The target is an IclR family transcriptional regulator from Lactobacillaceae, and the sequence used here may represent just one domain of the protein.

Target sequence: MSEQRKLYGTVLIHAKKILDFIMLSAQAPTLTEITEGVDISKPTVLKILTTLEFLNFVYRDEVNKTYYIGTAMIGYSEKALSGLDITKIAKPYLTKIRDITGETVHLGIEEHNEIVFLEKIEGNRSVALKSRVGGDLPMYCSSMGKATLATKTKDEIEKYADSVDFLPRAENTITNKARLLKEINDARKCGYAIDDRENENEVMCIGAAIEKDKHVYGAFSVSVPAYRMTPDQQQKIIDLVLDAKAKISKQV

Starting binder sequence: MRVLEIIDGFSEEALEERIEEFARRDNPRDIYVILFRVREPGFINVEIVVIFKSPRDPGEVLVNALPLPGISEEEFEEIVSYLAERYGLEVRR

Co-folded model of the target and the binder:
Amino acid sequence: MSEQRKLYGTVLIHAKKILDFIMLSAQAPTLTEITEGVDISKPTVLKILTTLEFLNFVYRDEVNKTYYIGTAMIGYSEKALSGLDITKIAKPYLTKIRDITGETVHLGIEEHNEIVFLEKIEGNRSVALKSRVGGDLPMYCSSMGKATLATKTKDEIEKYADSVDFLPRAENTITNKARLLKEINDARKCGYAIDDRENENEVMCIGAAIEKDKHVYGAFSVSVPAYRMTPDQQQKIIDLVLDAKAKISKQV
Amino acid sequence: MRVLEIIDGFSEEALEERIEEFARRDNPRDIYVILFRVREPGFINVEIVVIFKSPRDPGEVLVNALPLPGISEEEFEEIVSYLAERYGLEVRR
Repeated sequence: MSEQRKLYGTVLIHAKKILDFIMLSAQAPTLTEITEGVDISKPTVLKILTTLEFLNFVYRDEVNKTYYIGTAMIGYSEKALSGLDITKIAKPYLTKIRDITGETVHLGIEEHNEIVFLEKIEGNRSVALKSRVGGDLPMYCSSMGKATLATKTKDEIEKYADSVDFLPRAENTITNKARLLKEINDARKCGYAIDDRENENEVMCIGAAIEKDKHVYGAFSVSVPAYRMTPDQQQKIIDLVLDAKAKISKQV
Repeated sequence: MRVLEIIDGFSEEALEERIEEFARRDNPRDIYVILFRVREPGFINVEIVVIFKSPRDPGEVLVNALPLPGISEEEFEEIVSYLAERYGLEVRR
């Protein structure tokens, strides 16, 4: 704890650590696994879990002796999400990218295996995009879509790739599953995705997903005419995108 | 056929004629790029039109258009050179 402020209710701090551990675990943990994962004594962890279970904040599988996040959290989550405005949170950071680069920046969110545009921050060197707020874009040919797919599990990515019709939109459009999976894997490793003249000839986009604690809040991209996208400019935009991604993710 | 043609002023008729001629060809490597150029005092407005064959069906013609308003004469020549090299185009002025 910082000496800068005094907190009351140490048990709440411990409860949050326990809930966070359960939430982030790949499989439902046992009491022992929770205790090993947090810096809290086993008797204290057990007491807190007992109270959380009584409140339905956690659920215990009596057969396996493992703990899950309880259904009481659903209402809190829904209320919190209804008040979240990703456009308001992201806009200052995206506007900064536009001011530095002069290029158009988009914010979008996945709906029904497509990217839906939420915000367009028009460049002053403008690419005339046909996008509008509320318009949509296939995920397989967009930087926002590929970046969003990179946040998903392997099974979810495979299901998307098996279900989509890879309609050509430009000369470089990804038109097969193997190429898409490779590009999604690359995006997962580096934290951003590139649309290299795949949606429109002569437009390149670099984008990233806004993700925190396994939840995706949206995605954004920078769109540049290909002739202006030198290797140095591409690296500069990648750096700006990754910085904005980190800063926006801290505020969700 | 791999051609870059520069046309002064936008003309839908000129575009339709090039699309029809291009559609009669069946070579999947064919590409036709048109730069429609409108000169203004101090700058140029350009529309890049790319006519190409679908990678899945050479009988299907696809057309993309990209407006680039407010560019300089130097920038226009950069675009011509860039496109000519990228697609291996014969430039027709």

The site consists mostly of loops, spanning target residues S126 to K130, D165 to E171, R197, N199 to E202 and A226 to R228, with V203 and P225 contributed by strands. The binder, a 93-residue miniprotein, meets it with strands 3 and 4, nearby loops and helix 2. All structures and effects on binding described here come from computation, not experiment. Each trial alters the binder and is compared with the current lead, the best design up to that point.

Trial 1 combines P69->R in strand 4 with L83->H in helix 2. P69 only grazes the target's S126, while L83 rests against the target's E202. The pair scores above the starting design and becomes the current lead. R69 forms a backbone-to-backbone hydrogen bond with S126, and H83 hydrogen-bonds to E202, which the binder's Y87 no longer touches. Replacing proline frees a backbone NH, and histidine offers the carboxylate a polar partner, so either could explain the gain; the trial does not separate them.

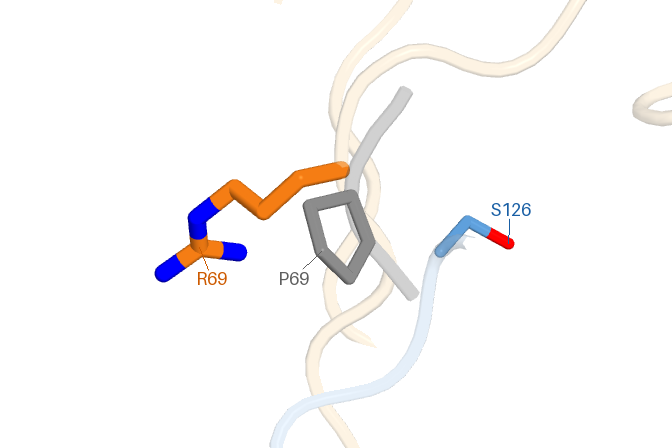
P69->R beside the target's S126, with the old side chain in gray, the new one in orange and target residues in blue. In every panel, a dashed line is a polar contact in that particular model; the text goes by what most predictions agree on, which may be fewer bonds.

Trial 2 makes R56->L in a binder loop. The arginine forms a salt bridge with the target's D165 and lies against L167, P168 and T175. The variant scores far below the current lead, and the model cannot place it reliably on the target. Leucine keeps some nonpolar surface but lacks the charge and reach that probably tie this loop to D165.

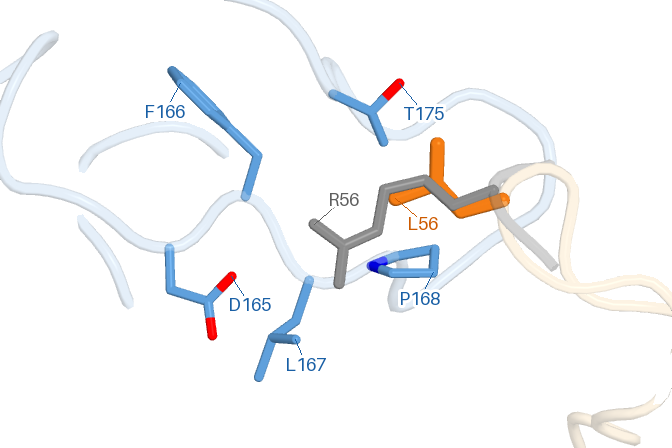
R56->L with the target's D165, F166, L167, P168 and T175.

Trial 3 is Y82->F in helix 2, where the tyrosine leans on the target's A226 and Y227. The substitution is predicted to be tolerated, with essentially no change, and the lead keeps Y82. Phenylalanine touches the same residues, suggesting that the hydroxyl adds little.

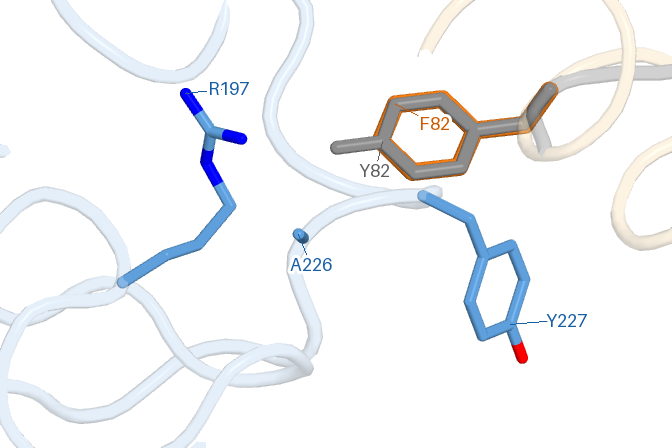
Y82->F near the target's R197, A226 and Y227.

In trial 4, L68->R replaces a strand 4 leucine that sits against the target's V127 and Y227. It is predicted to impair binding severely. No dependable bound arrangement emerges, plausibly because a long, charged side chain is ill suited to this nonpolar patch.

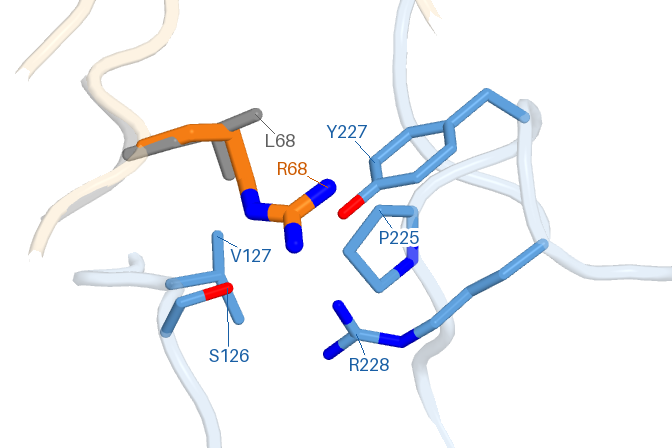
L68->R, overlaid on the earlier design's pose, with the target's S126, V127, P225, Y227 and R228.

Trial 5 makes Y82->Q, replacing the ring that contacts the target's A226 and Y227. This scores far below the current lead, leaving the binder's position uncertain. A flexible, polar amide probably cannot supply the broad surface that tyrosine and phenylalanine share.

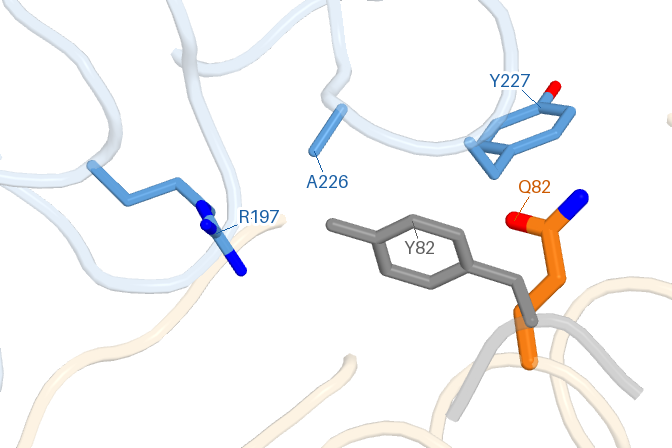
Y82->Q near the target's R197, A226 and Y227.

Trial 6 puts a branched aliphatic residue at the same contact with A226 and Y227, through Y82->I. The substitution is predicted to be very damaging, and the model finds no convincing complex. Taken together, the variants at position 82 suggest that hydrophobicity alone is insufficient and that a flat aromatic ring is what fits.

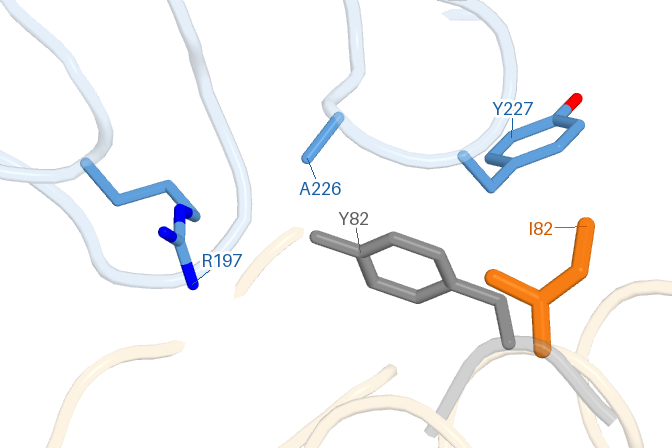
Y82->I near the target's R197, A226 and Y227.

Trial 7 makes V50->S in strand 3, where the valine touches the target's N201. The variant scores far above the current lead and replaces it. S50 hydrogen-bonds to N201, while the binder's N64 gives up its bond to that side chain, and the binder's P67 gains a backbone hydrogen bond with the target's A128. A small hydroxyl likely suits this polar loop better than valine's methyl groups do, and may let strand 4 settle closer.

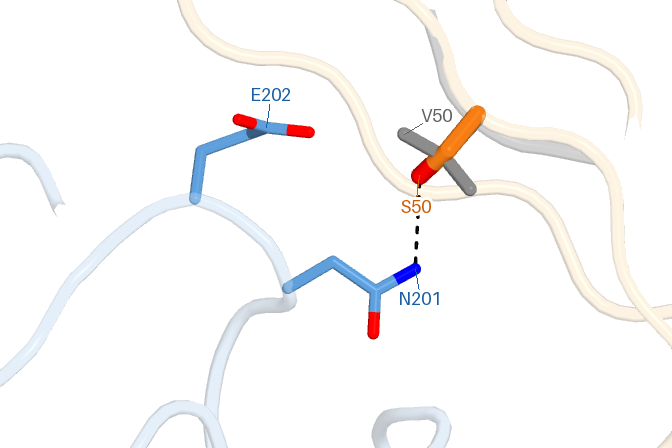
V50->S beside the target's N201 and E202.

Trial 8 is L66->E in strand 4. The leucine nestles among the target's V127, E202 and V203. A large drop in score follows, with no trustworthy placement of the binder. Glutamate would bring a negative charge between valines and close to E202, so both desolvation and repulsion are likely costs.

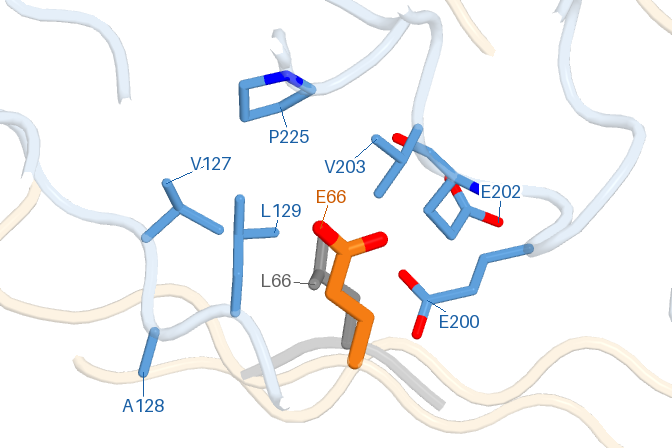
L66->E, overlaid on the earlier design's pose, with the target's V127, A128, L129, E200, E202, V203 and P225.

Trial 9 pairs E75->I with E78->Y in helix 2. In the current lead, E75 only brushes the target's R125, S126 and Y227, and E78 has no consistent target contact. Together they are predicted to impair binding greatly, and the binding geometry is unresolved. Removing negative charge near target arginines may matter, but these faint contacts explain little, and neither substitution can be singled out.

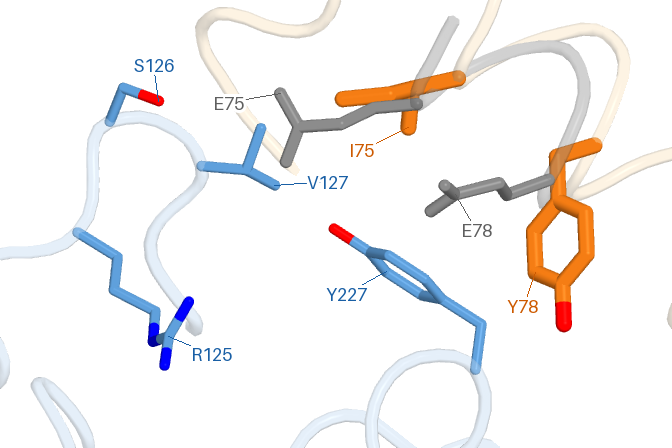
E75->I and E78->Y with the target's R125, S126, V127 and Y227.

Trial 10 makes F52->I in a loop, where the phenylalanine covers the target's A170, E171 and N201. It scores about level with the current lead, which retains F52. Isoleucine still contacts A170 and E171 but not N201, and the binder's L62 gains contact with the target's R169 and A170. An aromatic ring appears dispensable here when another sizeable nonpolar group stands in.

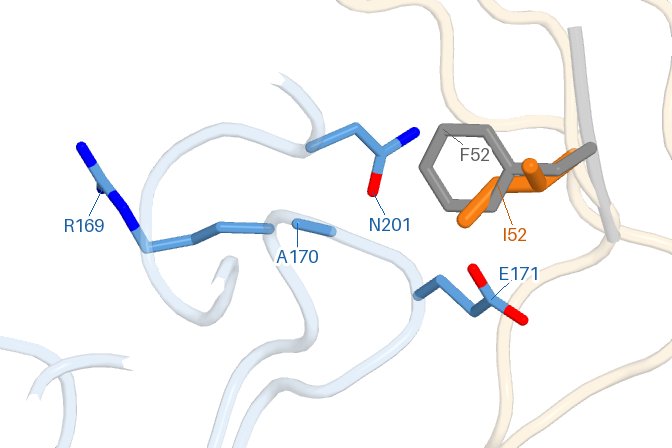
F52->I with the target's R169, A170, E171 and N201.

Trial 11 is A65->P, at a loop position that makes only glancing contact with the target's K130. The substitution is predicted to be advantageous and is carried forward. Proline touches K130 just as lightly, but the surroundings shift: the binder's S50 trades its earlier bond to N201 for a backbone hydrogen bond with that residue and gains a hydrogen bond to the target's E202. Proline may help indirectly by stiffening the loop that leads into strand 4.

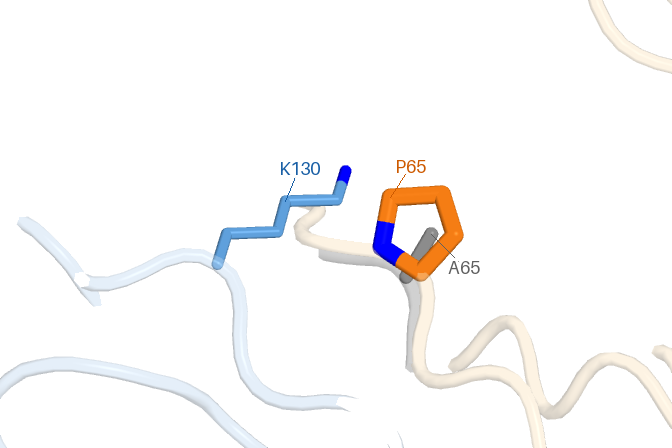
A65->P beside the target's K130.

Trial 12 makes F52->E, with the ring now resting on the target's E171 and N201. The result scores far below the current lead, and no reliable complex is modelled. Unlike isoleucine, glutamate gives up the nonpolar cover and probably repels E171.

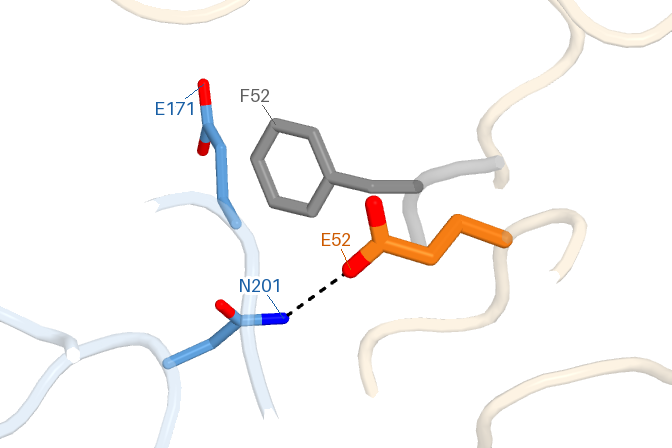
F52->E with the target's E171 and N201.

In trial 13, R86->Q changes a helix 2 arginine that lies against the target's R197, placing like charges close together. The substitution is predicted to be highly damaging. Glutamine hardly reaches R197, and the binder's S50 and L62 lose their backbone hydrogen bonds with the target's N201. Arginines can stack despite their charges, so the contact may be worth more than the repulsion costs.

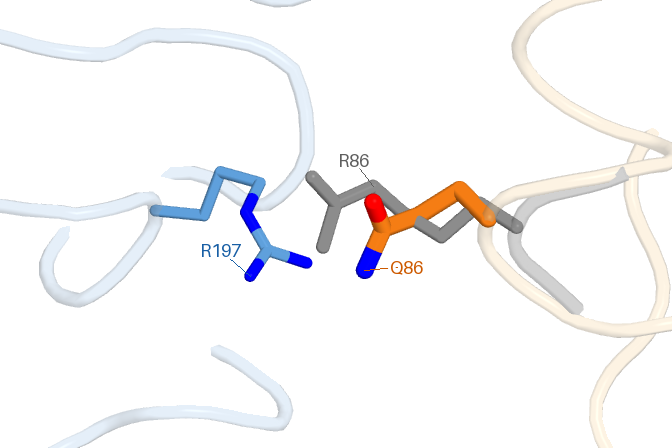
R86->Q beside the target's R197.

Trial 14 makes N64->Y in a binder loop. The asparagine hydrogen-bonds to the backbone of the target's R169 and N201 and touches E200. Binding is predicted to be greatly impaired. Tyrosine lies against A170 and N201 without those bonds, and new salt bridges elsewhere, from the binder's E75 to R125 and its R86 to E171, do not compensate. The compact amide seems to bridge the target loops in a way a bulky ring cannot.

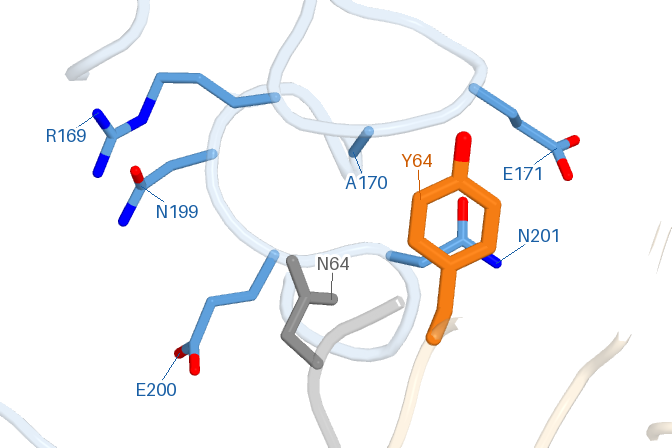
N64->Y with the target's R169, A170, E171, N199, E200 and N201.

Trial 15 combines S50->T in strand 3 with V80->L in helix 2. S50 has a backbone hydrogen bond with the target's N201 and also bonds to E202, whereas V80 has no lasting target contact. The pair scores far below the current lead. T50 keeps the bond to E202 but merely touches N201, the binder's L62 also loses its bond to N201, and L80 remains off the interface. Threonine's extra methyl may crowd the site, although L80 could instead disturb the binder's own packing.

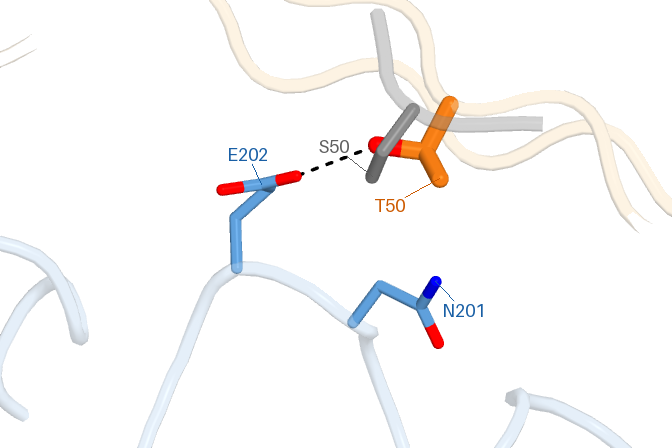
S50->T beside the target's N201 and E202.

Trial 16 joins S50->T with E75->H. The serine bonds to the target's N201 and E202, and in this lead E75 hydrogen-bonds to the target's Y227 and forms a salt bridge with R228. The combination is predicted to be severely damaging, with no well-defined bound position. Histidine cannot provide the negative charge for R228, and threonine may again crowd N201, but neither is tested alone.

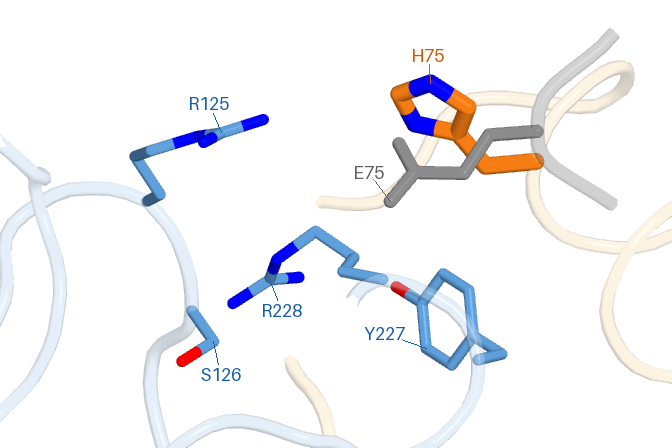
E75->H with the target's R125, S126, Y227 and R228.

The best design overall is the lead from trial 11, carrying V50->S, A65->P, P69->R and L83->H. It scores far above the starting design, and its interface is predicted with confidence.

Final binder sequence: MRVLEIIDGFSEEALEERIEEFARRDNPRDIYVILFRVREPGFINVEIVSIFKSPRDPGEVLVNPLPLRGISEEEFEEIVSYHAERYGLEVRR

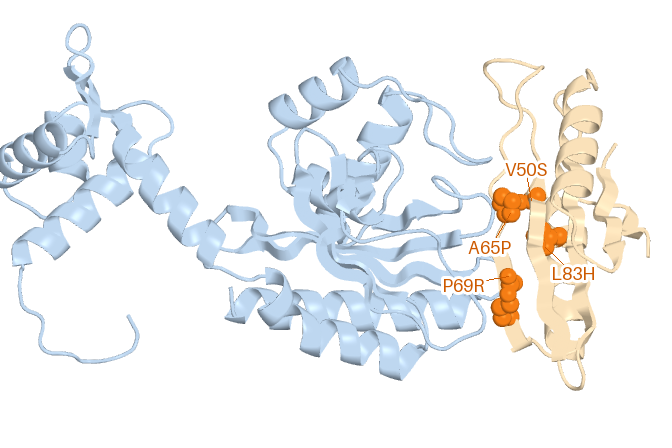
The final complex, with the target in pale blue, the binder in pale orange and the side chains that differ from the start as orange spheres.

Against this target, the predictions favor compact polar side chains around its N201 and E202 loop: serine at binder position 50 and asparagine at 64, with proline at 65 apparently supporting them. Along strand 4, they favor leucines at 66 and 68 against the target's V127, P225 and Y227, alongside backbone hydrogen bonds from binder positions 67 and 69 to A128 and S126. R69 and H83, which bonds to the target's E202, are supported only as a pair. Binder position 82 calls for an aromatic ring against A226 and Y227, while 52 accepts either phenylalanine or isoleucine beside E171. The arginines at 56, facing D165, and 86, against R197, are best kept, as is E75 near R228 on less direct evidence.

The predictions argue against charge at binder positions 52, 66 and 68, a bulky ring at 64, and glutamine or isoleucine at 82. At position 50, valine fares much worse than serine and threonine appears only in poorly scoring pairs, so a small, unbranched polar residue is the best-supported choice.